The target is a bacterial transcriptional regulator of the ArsR family, and the sequence here may be just one domain of it.

Target sequence: MPYTKLRAQTDRVARILKAVANARRLSILCELANGEQSVTELQEAIGISQSALSQHLARLRRDKLVVTRRDAQNIYYSIEANYLPDLLDSLDQLIAEGSGSGEMRNTA

The site is largely helical. It combines basic residues (Arg25, Arg59, Arg62), polar ones (Asn22, Ser49, Ser51, Gln55, His56) and the small Ala52. The binder is a nanobody, numbered sequentially along its chain rather than by an antibody convention.

Starting design: QVQLVESGGGLVQPRGSLRLSCAASGFTVKYAIVSWYRQAPGKEREMVSTIFSDDDDTNYSDSVKGRFTISRDNAKNTVYLHMNSLKPEDTAVYYCNADYGAKDPWGQGTQVTVSS

Predicted starting complex, target first:
């Protein structure tokens, strides 16, 4: 049976995929792939309101994709799920393979 | 112009129910993250509930989970907060906030008072 591990956990995997399937949350995860960041740094990188960012981060925390670390008055976020960098790399590779820019090479 | 108008607040007895409305104009509520917040006298504003634009998933603070339900009616461009089993500690001004990219308007608030 192909995908035996996946078949055993479809509800859990679907929940993870729904959490990632949002442009804002995906961007947040991409930023965190470079290392932990403060809420202020994420807000500047993503360009959304602090209230919207807070709600997206709360959902990512609920689904155990990110974790917090407090340092004095600052809260820092980092990726918690160890599979997530591999997932992001796979998505990045799929986009590169499907872009067609190399396949549409035209050396006129 | 962009506006959020809350309504439905009032005085209610303990264990009673209320439905708050957050009517949006100037933007489509379907594509916004809409949240209810509340602020009791002498306390900081706290999140109550959120409904997300992408999949209609919801979040609730622990203090209201199981008692309050957030919902969206896209045809009326309105978000609701259905409040059941109300307690005196739910007494607060309730605010609606929407974020739809470039702007994050707030309503002016509606007072909910749960008497003893």
């Amino acid at each position: 049976m192909p995908y035996t591990k996946l078949r055993a956990q479809t509800d859990r995997v679907a929940r993870i995929l729904k959490a990632v399937a949002n442009a804002r949350r995906l961007s947040i995860l991409c930023e965190l792939a470079n290392g932990e960041q403060s809420v202020t740094e994420l807000q500047e990188a993503i360009g959304i309101s602090q209230s919207a960012l807070s709600q997206h981060l709360a959902r990512l925390r609920r689904d155990k994709l990110v974790v917090t670390r407090r340092d004095a008055q600052n809260i820092y976020y980092s990726i918690e799920a160890n599979y997530l960098p591999d997932l992001l790399d796979s998505l990045d590779q799929l986009i590169a393979e499907g872009s067609g820019s190399g396949e549409m090479r035209n050396t006129a | 112009q962009v506006q959020l108008v809350e309504s439905g607040g009032g005085l209610v007895q303990p264990r009673g129910s209320l439905r708050l409305s957050c009517a949006a104009s100037g933007f489509t509520v379907k594509y916004a993250i809409v949240s209810w917040y509340r602020q009791a006298p002498g306390k900081e504003r706290e999140m109550v509930s959120t409904i997300f634009s992408d999949d209609d998933d919801t979040n609730y603070s622990d203090s209201v989970k199981g008692r309050f339900t957030i919902s969206r009616d896209n045809a009326k461009n309105t978000v609701y907060l259905h409040m059941n089993s109300l307690k005196p500690e739910d007494t607060a001004v309730y605010y609606c906030n929407a974020d739809y990219g470039a702007k994050d308007p707030w309503g002016q608030g509606t007072q909910v008072t749960v008497s003893s």

None of these nanobodies has been made or assayed, so every structure and outcome is a computed prediction. Each round makes replacements in the working design, the best binder so far.

## Round 1: T50D/D57E

In the binder's CDR2, Thr50 hydrogen-bonds to target Gln55, and Asp57 forms salt bridges with target Arg59 and Arg62. What does T50D/D57E do?

Prediction: The variant underperforms badly in silico, with no reliable pose. Charge beside Gln55 or a longer acid at 57 could be responsible.

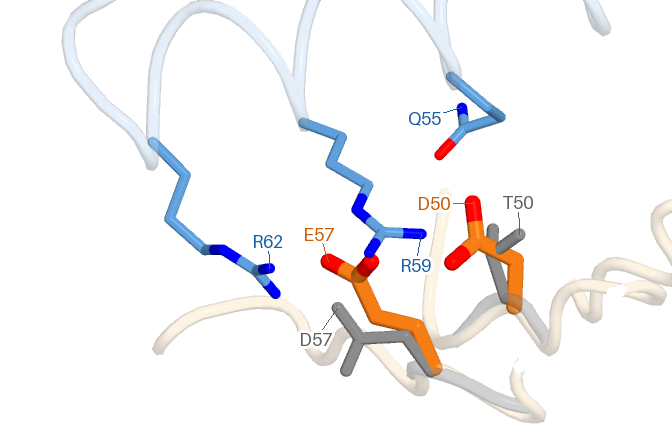
T50D/D57E overlaid near target Gln55, Arg59 and Arg62, with old side chains gray, new ones orange and target residues blue. The close-ups each come from a single predicted structure, whose polar contacts are dashed; a bond that most other predictions lack is treated as absent in the text.

## Round 2: I33Y/T58S/D104F

Binder Ile33, in CDR1, rests against target Ala52 and His56. Thr58 makes a backbone hydrogen bond with target Arg62, while CDR3's Asp104 grazes target Ser49 and Ser51. How does I33Y/T58S/D104F fare?

Prediction: It underperforms by a wide margin and cannot be placed confidently. Two new rings may crowd the interface.

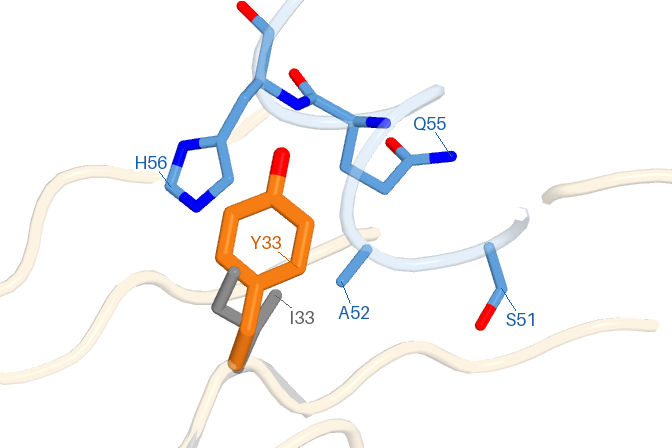
I33Y overlaid near target Ala52, Gln55 and His56.

## Round 3: D54Q

Binder Asp54, in CDR2, hydrogen-bonds to target Asn22 and pairs with target Arg25. What follows from D54Q?

Prediction: This change alone underperforms severely in silico, leaving the pose uncertain. Glutamine is longer and neutral, so losing the salt bridge is a likely cause.

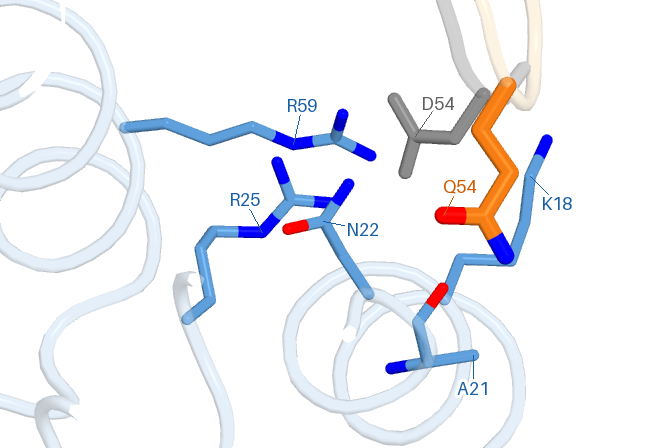
D54Q overlaid near target Asn22, Arg25 and Arg59.

## Round 4: I33Y/F52Y

Beside binder Ile33 and its contacts with target Ala52 and His56, CDR2's Phe52 lies against target Gln55, His56 and Arg59. What happens with I33Y/F52Y?

Prediction: No dependable pose emerges from a variant that greatly underperforms. Tyrosine's bulk or hydroxyl may fit poorly at either position.

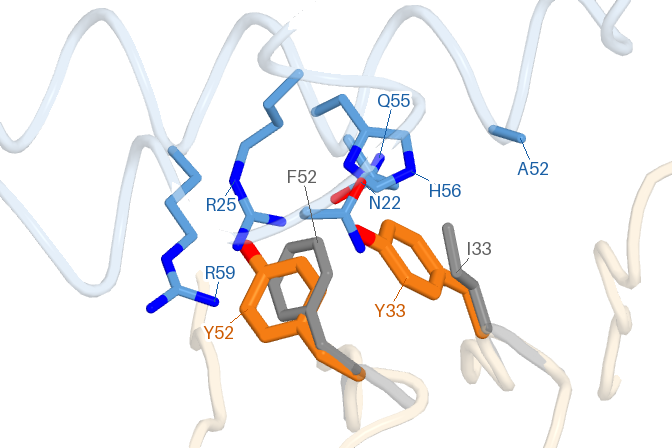
I33Y/F52Y overlaid near target Ala52, Gln55, His56 and Arg59.

## Round 5: T58W/G101W/D104N

Binder Thr58 has its backbone bond to target Arg62. In CDR3, Gly101 has no lasting contact and Asp104 only brushes the target serines. Where does T58W/G101W/D104N land?

Prediction: It underperforms in silico. With the pose uncertain, contacts cannot explain why.

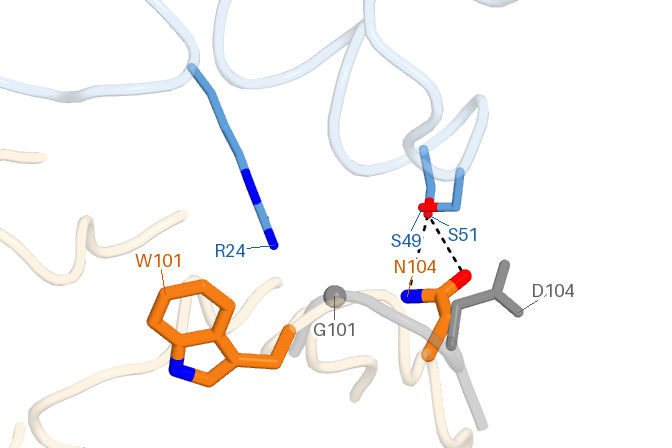
G101W/D104N near target Arg24, Ser49 and Ser51.

## Round 6: K30S/I33M/D99Y

Binder Lys30, in CDR1, makes no steady contact, and Ile33 touches target Ala52 and His56. CDR3's Asp99 hydrogen-bonds to target Ser49 and meets Ala52. What comes of K30S/I33M/D99Y?

Prediction: The trio outperforms in silico and becomes the working design. Binder Met33 adds target Gln55 to its contacts, Tyr99 covers target Ile48, Ser49 and Ala52, and Ser30 stays clear. Binder Asp104 takes over hydrogen bonding to Ser49. Broader packing plausibly helps, though no single replacement can be credited.

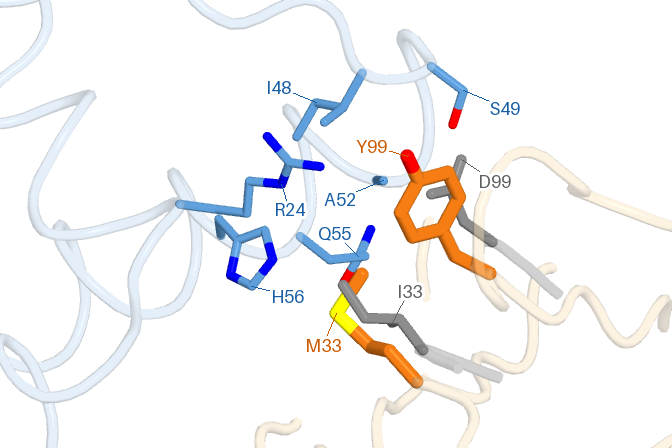
I33M/D99Y near target Ile48, Ser49, Ala52, Gln55 and His56.

## Round 7: D54T/D55E

Binder Asp54 engages target Asn22 and Arg25, and its CDR2 neighbor Asp55 pairs with target Arg59. How does D54T/D55E compare?

Prediction: The pair underperforms in silico. The nanobody docks differently, with Thr54 against target Gln55 and His56, and Glu55 bridging target Arg25 and Arg59. The new arrangement apparently cannot make up for the old contacts.

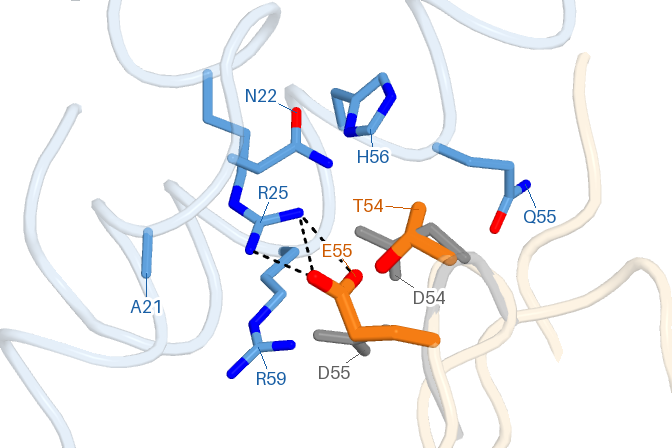
D54T/D55E near target Asn22, Arg25, Gln55, His56 and Arg59, with the old binder overlaid.

## Round 8: F52Y/D55A

Binder Phe52 contacts target Gln55, His56 and Arg59, and Asp55 forms a salt bridge to that same arginine. What is the effect of F52Y/D55A?

Prediction: It underperforms heavily, without a trustworthy pose. Alanine cannot form a salt bridge, and the added hydroxyl may contribute too.

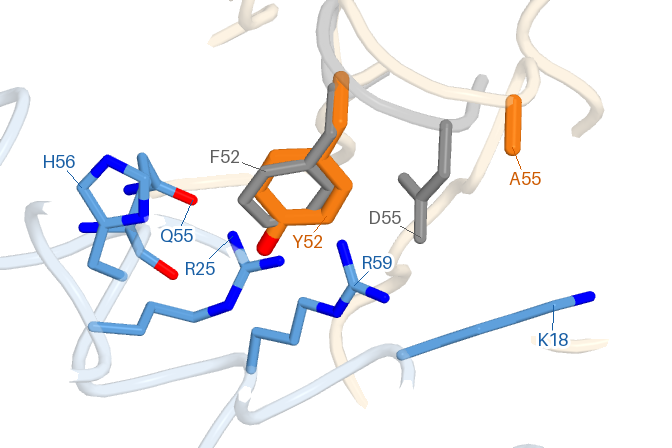
F52Y/D55A overlaid near target Gln55, His56 and Arg59.

## Round 9: T58D/N97F/D104N

Binder Thr58 bonds through backbone to target Arg62. In CDR3, Asn97 hydrogen-bonds to target Ser51, and Asp104 to both Ser49 and Ser51. What does T58D/N97F/D104N bring?

Prediction: In silico it underperforms sharply, and its placement is unresolved. Phenylalanine lacks a hydrogen-bonding side chain, so disrupted serine contacts are one possible cause.

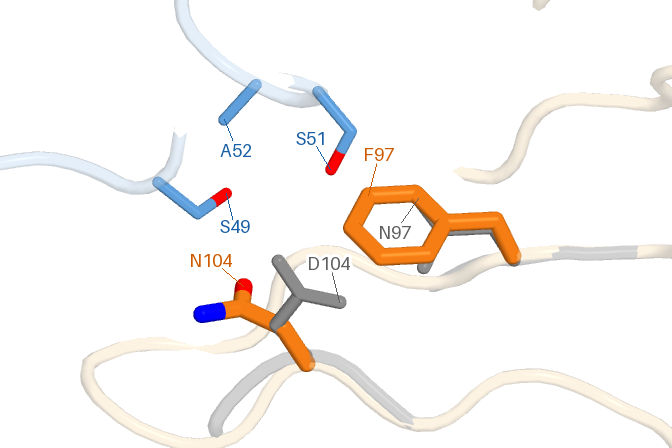
N97F/D104N overlaid near target Ser49, Ser51 and Ala52.

## Round 10: Y99M

Binder Tyr99 sits against target Ile48, Ser49 and Ala52. What happens with Y99M?

Prediction: Methionine outperforms tyrosine in silico and joins the working design. It contacts target Ser51, Ala52 and Gln55, suggesting that a flexible chain follows this helix better than a rigid ring. Binder Asp54 gains a salt bridge to target Arg59, while Phe52 loses target His56 and Asn97 loses its bond to target Ser51.

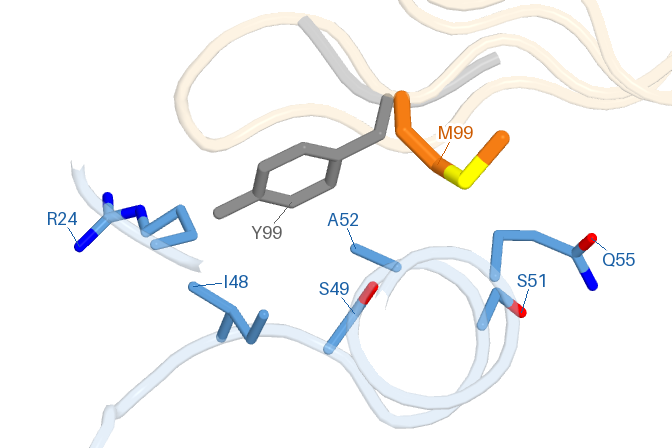
Y99M near target Ile48, Ser49, Ser51, Ala52 and Gln55.

## Round 11: N97Q/A102G

Binder Asn97 now only skims target Ser51, and Ala102, also in CDR3, has no steady partner. How does N97Q/A102G do?

Prediction: It outperforms the working design in silico, and both replacements are kept. Binder Gln97 hydrogen-bonds to target Ser51, probably thanks to its extra reach. Gly102 makes no lasting contact but might relax the loop, so credit cannot be divided. Binder Phe52 regains target His56, and Asp54 gives up target Arg59.

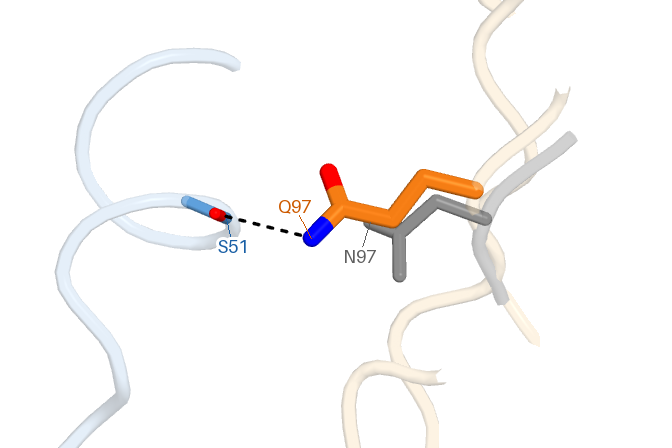
N97Q near target Ser51.

## Round 12: Y31S/F52Y/M99D

Binder Tyr31, in CDR1, has no steady contact. Phe52 touches target Gln55, His56 and Arg59, while Met99 touches target Ser51, Ala52 and Gln55. What results from Y31S/F52Y/M99D?

Prediction: This combination underperforms in silico. Binder Tyr52 hydrogen-bonds to the backbone of target Gln55 but loses His56, Asp99 retains only target Ala52, and Ser31 stays clear. Reduced packing likely outweighs the new bond.

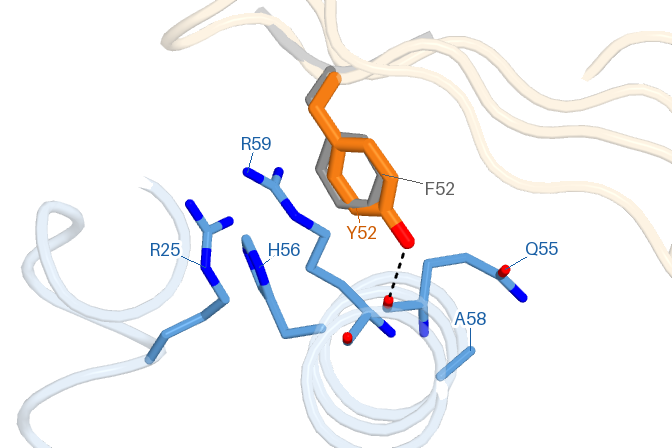
F52Y near target Gln55, His56 and Arg59.

## Round 13: D55E

Binder Asp55 pairs with target Arg59. What does D55E do on its own?

Prediction: Despite keeping the charge, it underperforms dramatically in silico. Binder Glu55 loses the salt bridge and merely grazes target Lys18, and Gln97 loses its bond to target Ser51. Glutamate reached Arg59 in round 7's different pose, so length seems to matter in this arrangement.

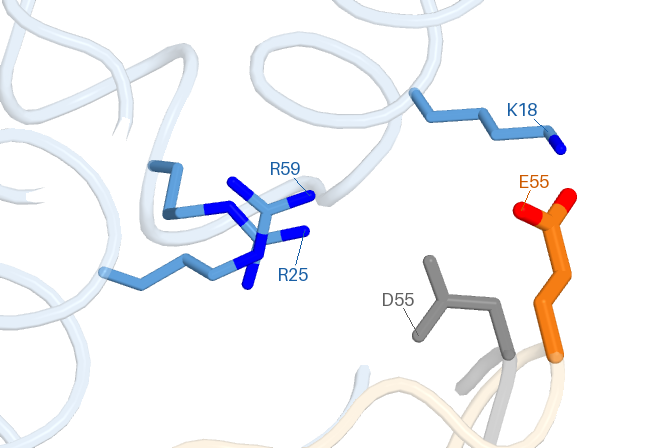
D55E near target Lys18, Arg25 and Arg59.

## Round 14: G101E

Binder Gly101 has no lasting contact with the target. How does G101E fare?

Prediction: It roughly ties in silico, and the working design keeps glycine. Glu101 finds no steady partner either, which probably explains the indifference.

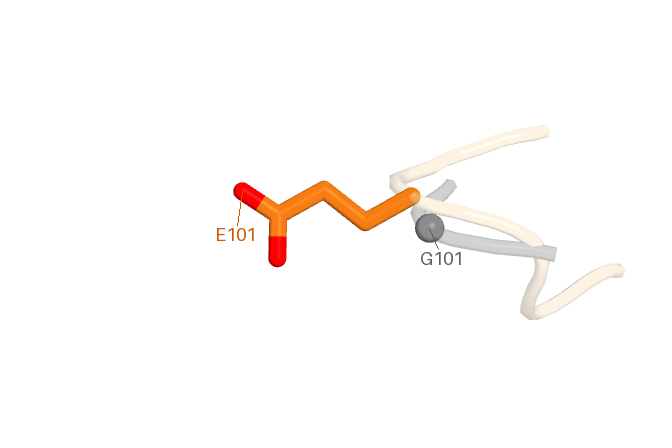
G101E, with no target residue close enough to draw.

## Round 15: D57E/M99L/D104L

Binder Asp57 bridges target Arg59 and Arg62, Met99 lies along target Ser51, Ala52 and Gln55, and Asp104 hydrogen-bonds to target Ser49. What follows from D57E/M99L/D104L?

Prediction: The set underperforms by a large margin, with no convincing pose. Leu104 cannot make the side-chain hydrogen bond, though the longer acid or branched Leu99 could also matter.

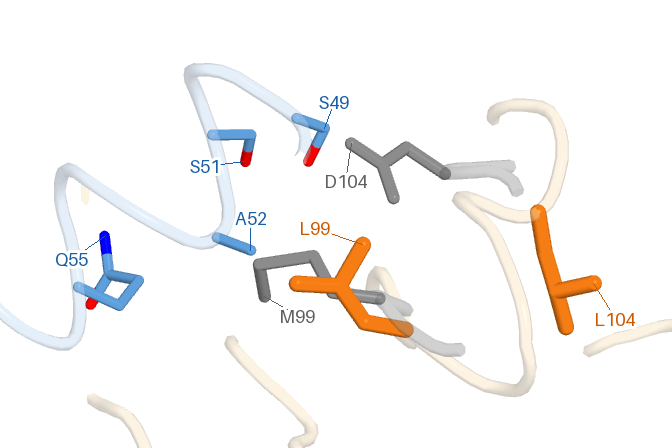
M99L/D104L overlaid near target Ser49, Ser51, Ala52 and Gln55.

## Round 16: D54L/M99F/D104W

Binder Asp54 holds target Asn22 and Arg25, Met99 contacts the helix around target Ala52, and Asp104 bonds to target Ser49. Where does D54L/M99F/D104W land?

Prediction: It strongly underperforms in silico and adopts another pose. Binder Leu54 moves onto target Ala52, Gln55 and His56. Phe99 meets target Ser54 and Ala58 and makes a backbone hydrogen bond with Gln55, while Trp104 brushes target Arg62. Losing both acids may remove the anchors that orient the nanobody.

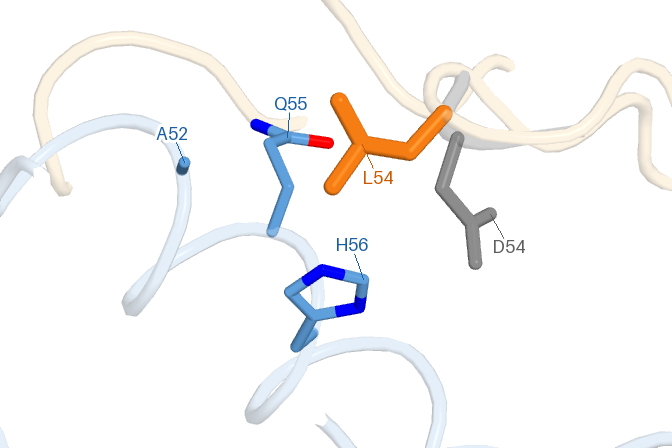
D54L near target Ala52, Gln55 and His56, with the old binder overlaid.

## Round 17: D54E/D55G/D104E

Binder Asp54 engages target Asn22 and Arg25, Asp55 engages target Arg59, and Asp104 engages target Ser49. What comes of D54E/D55G/D104E?

Prediction: Here the variant underperforms steeply and has no credible pose. Glycine removes one salt-bridging group, and the glutamates may overshoot their partners.

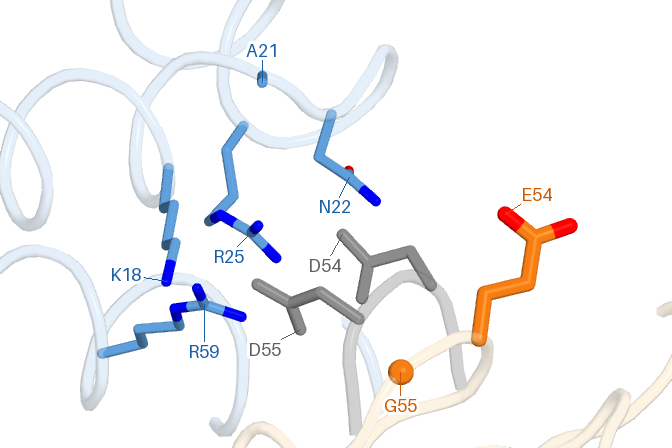
D54E/D55G overlaid near target Asn22, Arg25 and Arg59.

## What the predictions favor

The best design is the one from round 11, carrying K30S/I33M/N97Q/D99M/A102G relative to the start. It far outperforms the starting design in silico, and its modelled interface is moderately confident.

Final design: QVQLVESGGGLVQPRGSLRLSCAASGFTVSYAMVSWYRQAPGKEREMVSTIFSDDDDTNYSDSVKGRFTISRDNAKNTVYLHMNSLKPEDTAVYYCQAMYGGKDPWGQGTQVTVSS

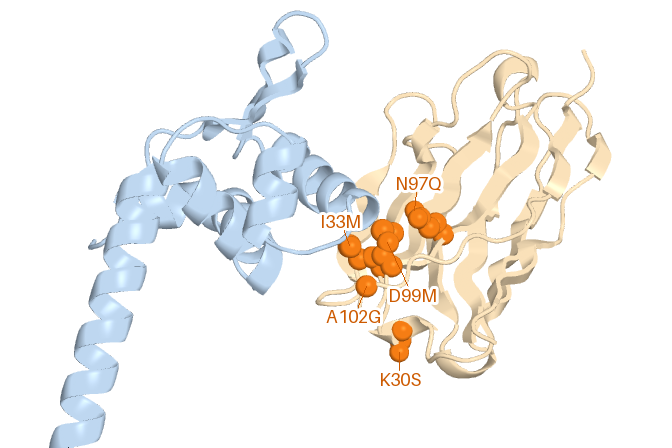
The final complex, with the target pale blue, the binder pale orange and side chains that differ from the start as orange spheres.

Against target Arg25, Arg59 and Arg62, the predictions favor short acids at binder positions 54, 55 and 57. Single replacements support this at 54 and 55, whereas 57 changes only in combinations.

Around target Ala52, Gln55 and His56, the favored design packs flexible methionines at 33 and 99 alongside Phe52, with the most direct evidence at 99. Hydrogen bonds complete the interface: binder Tyr37 (in the framework, never varied) and Thr50 to target Gln55, Thr58 through backbone to Arg62, Gln97 to Ser51, and Asp104 to Ser49.

The predictions argue against neutralizing or lengthening the CDR2 aspartates. They also discourage tyrosine at 33 or 52 and hydrophobic side chains at 97 or 104, although those appear only alongside other replacements.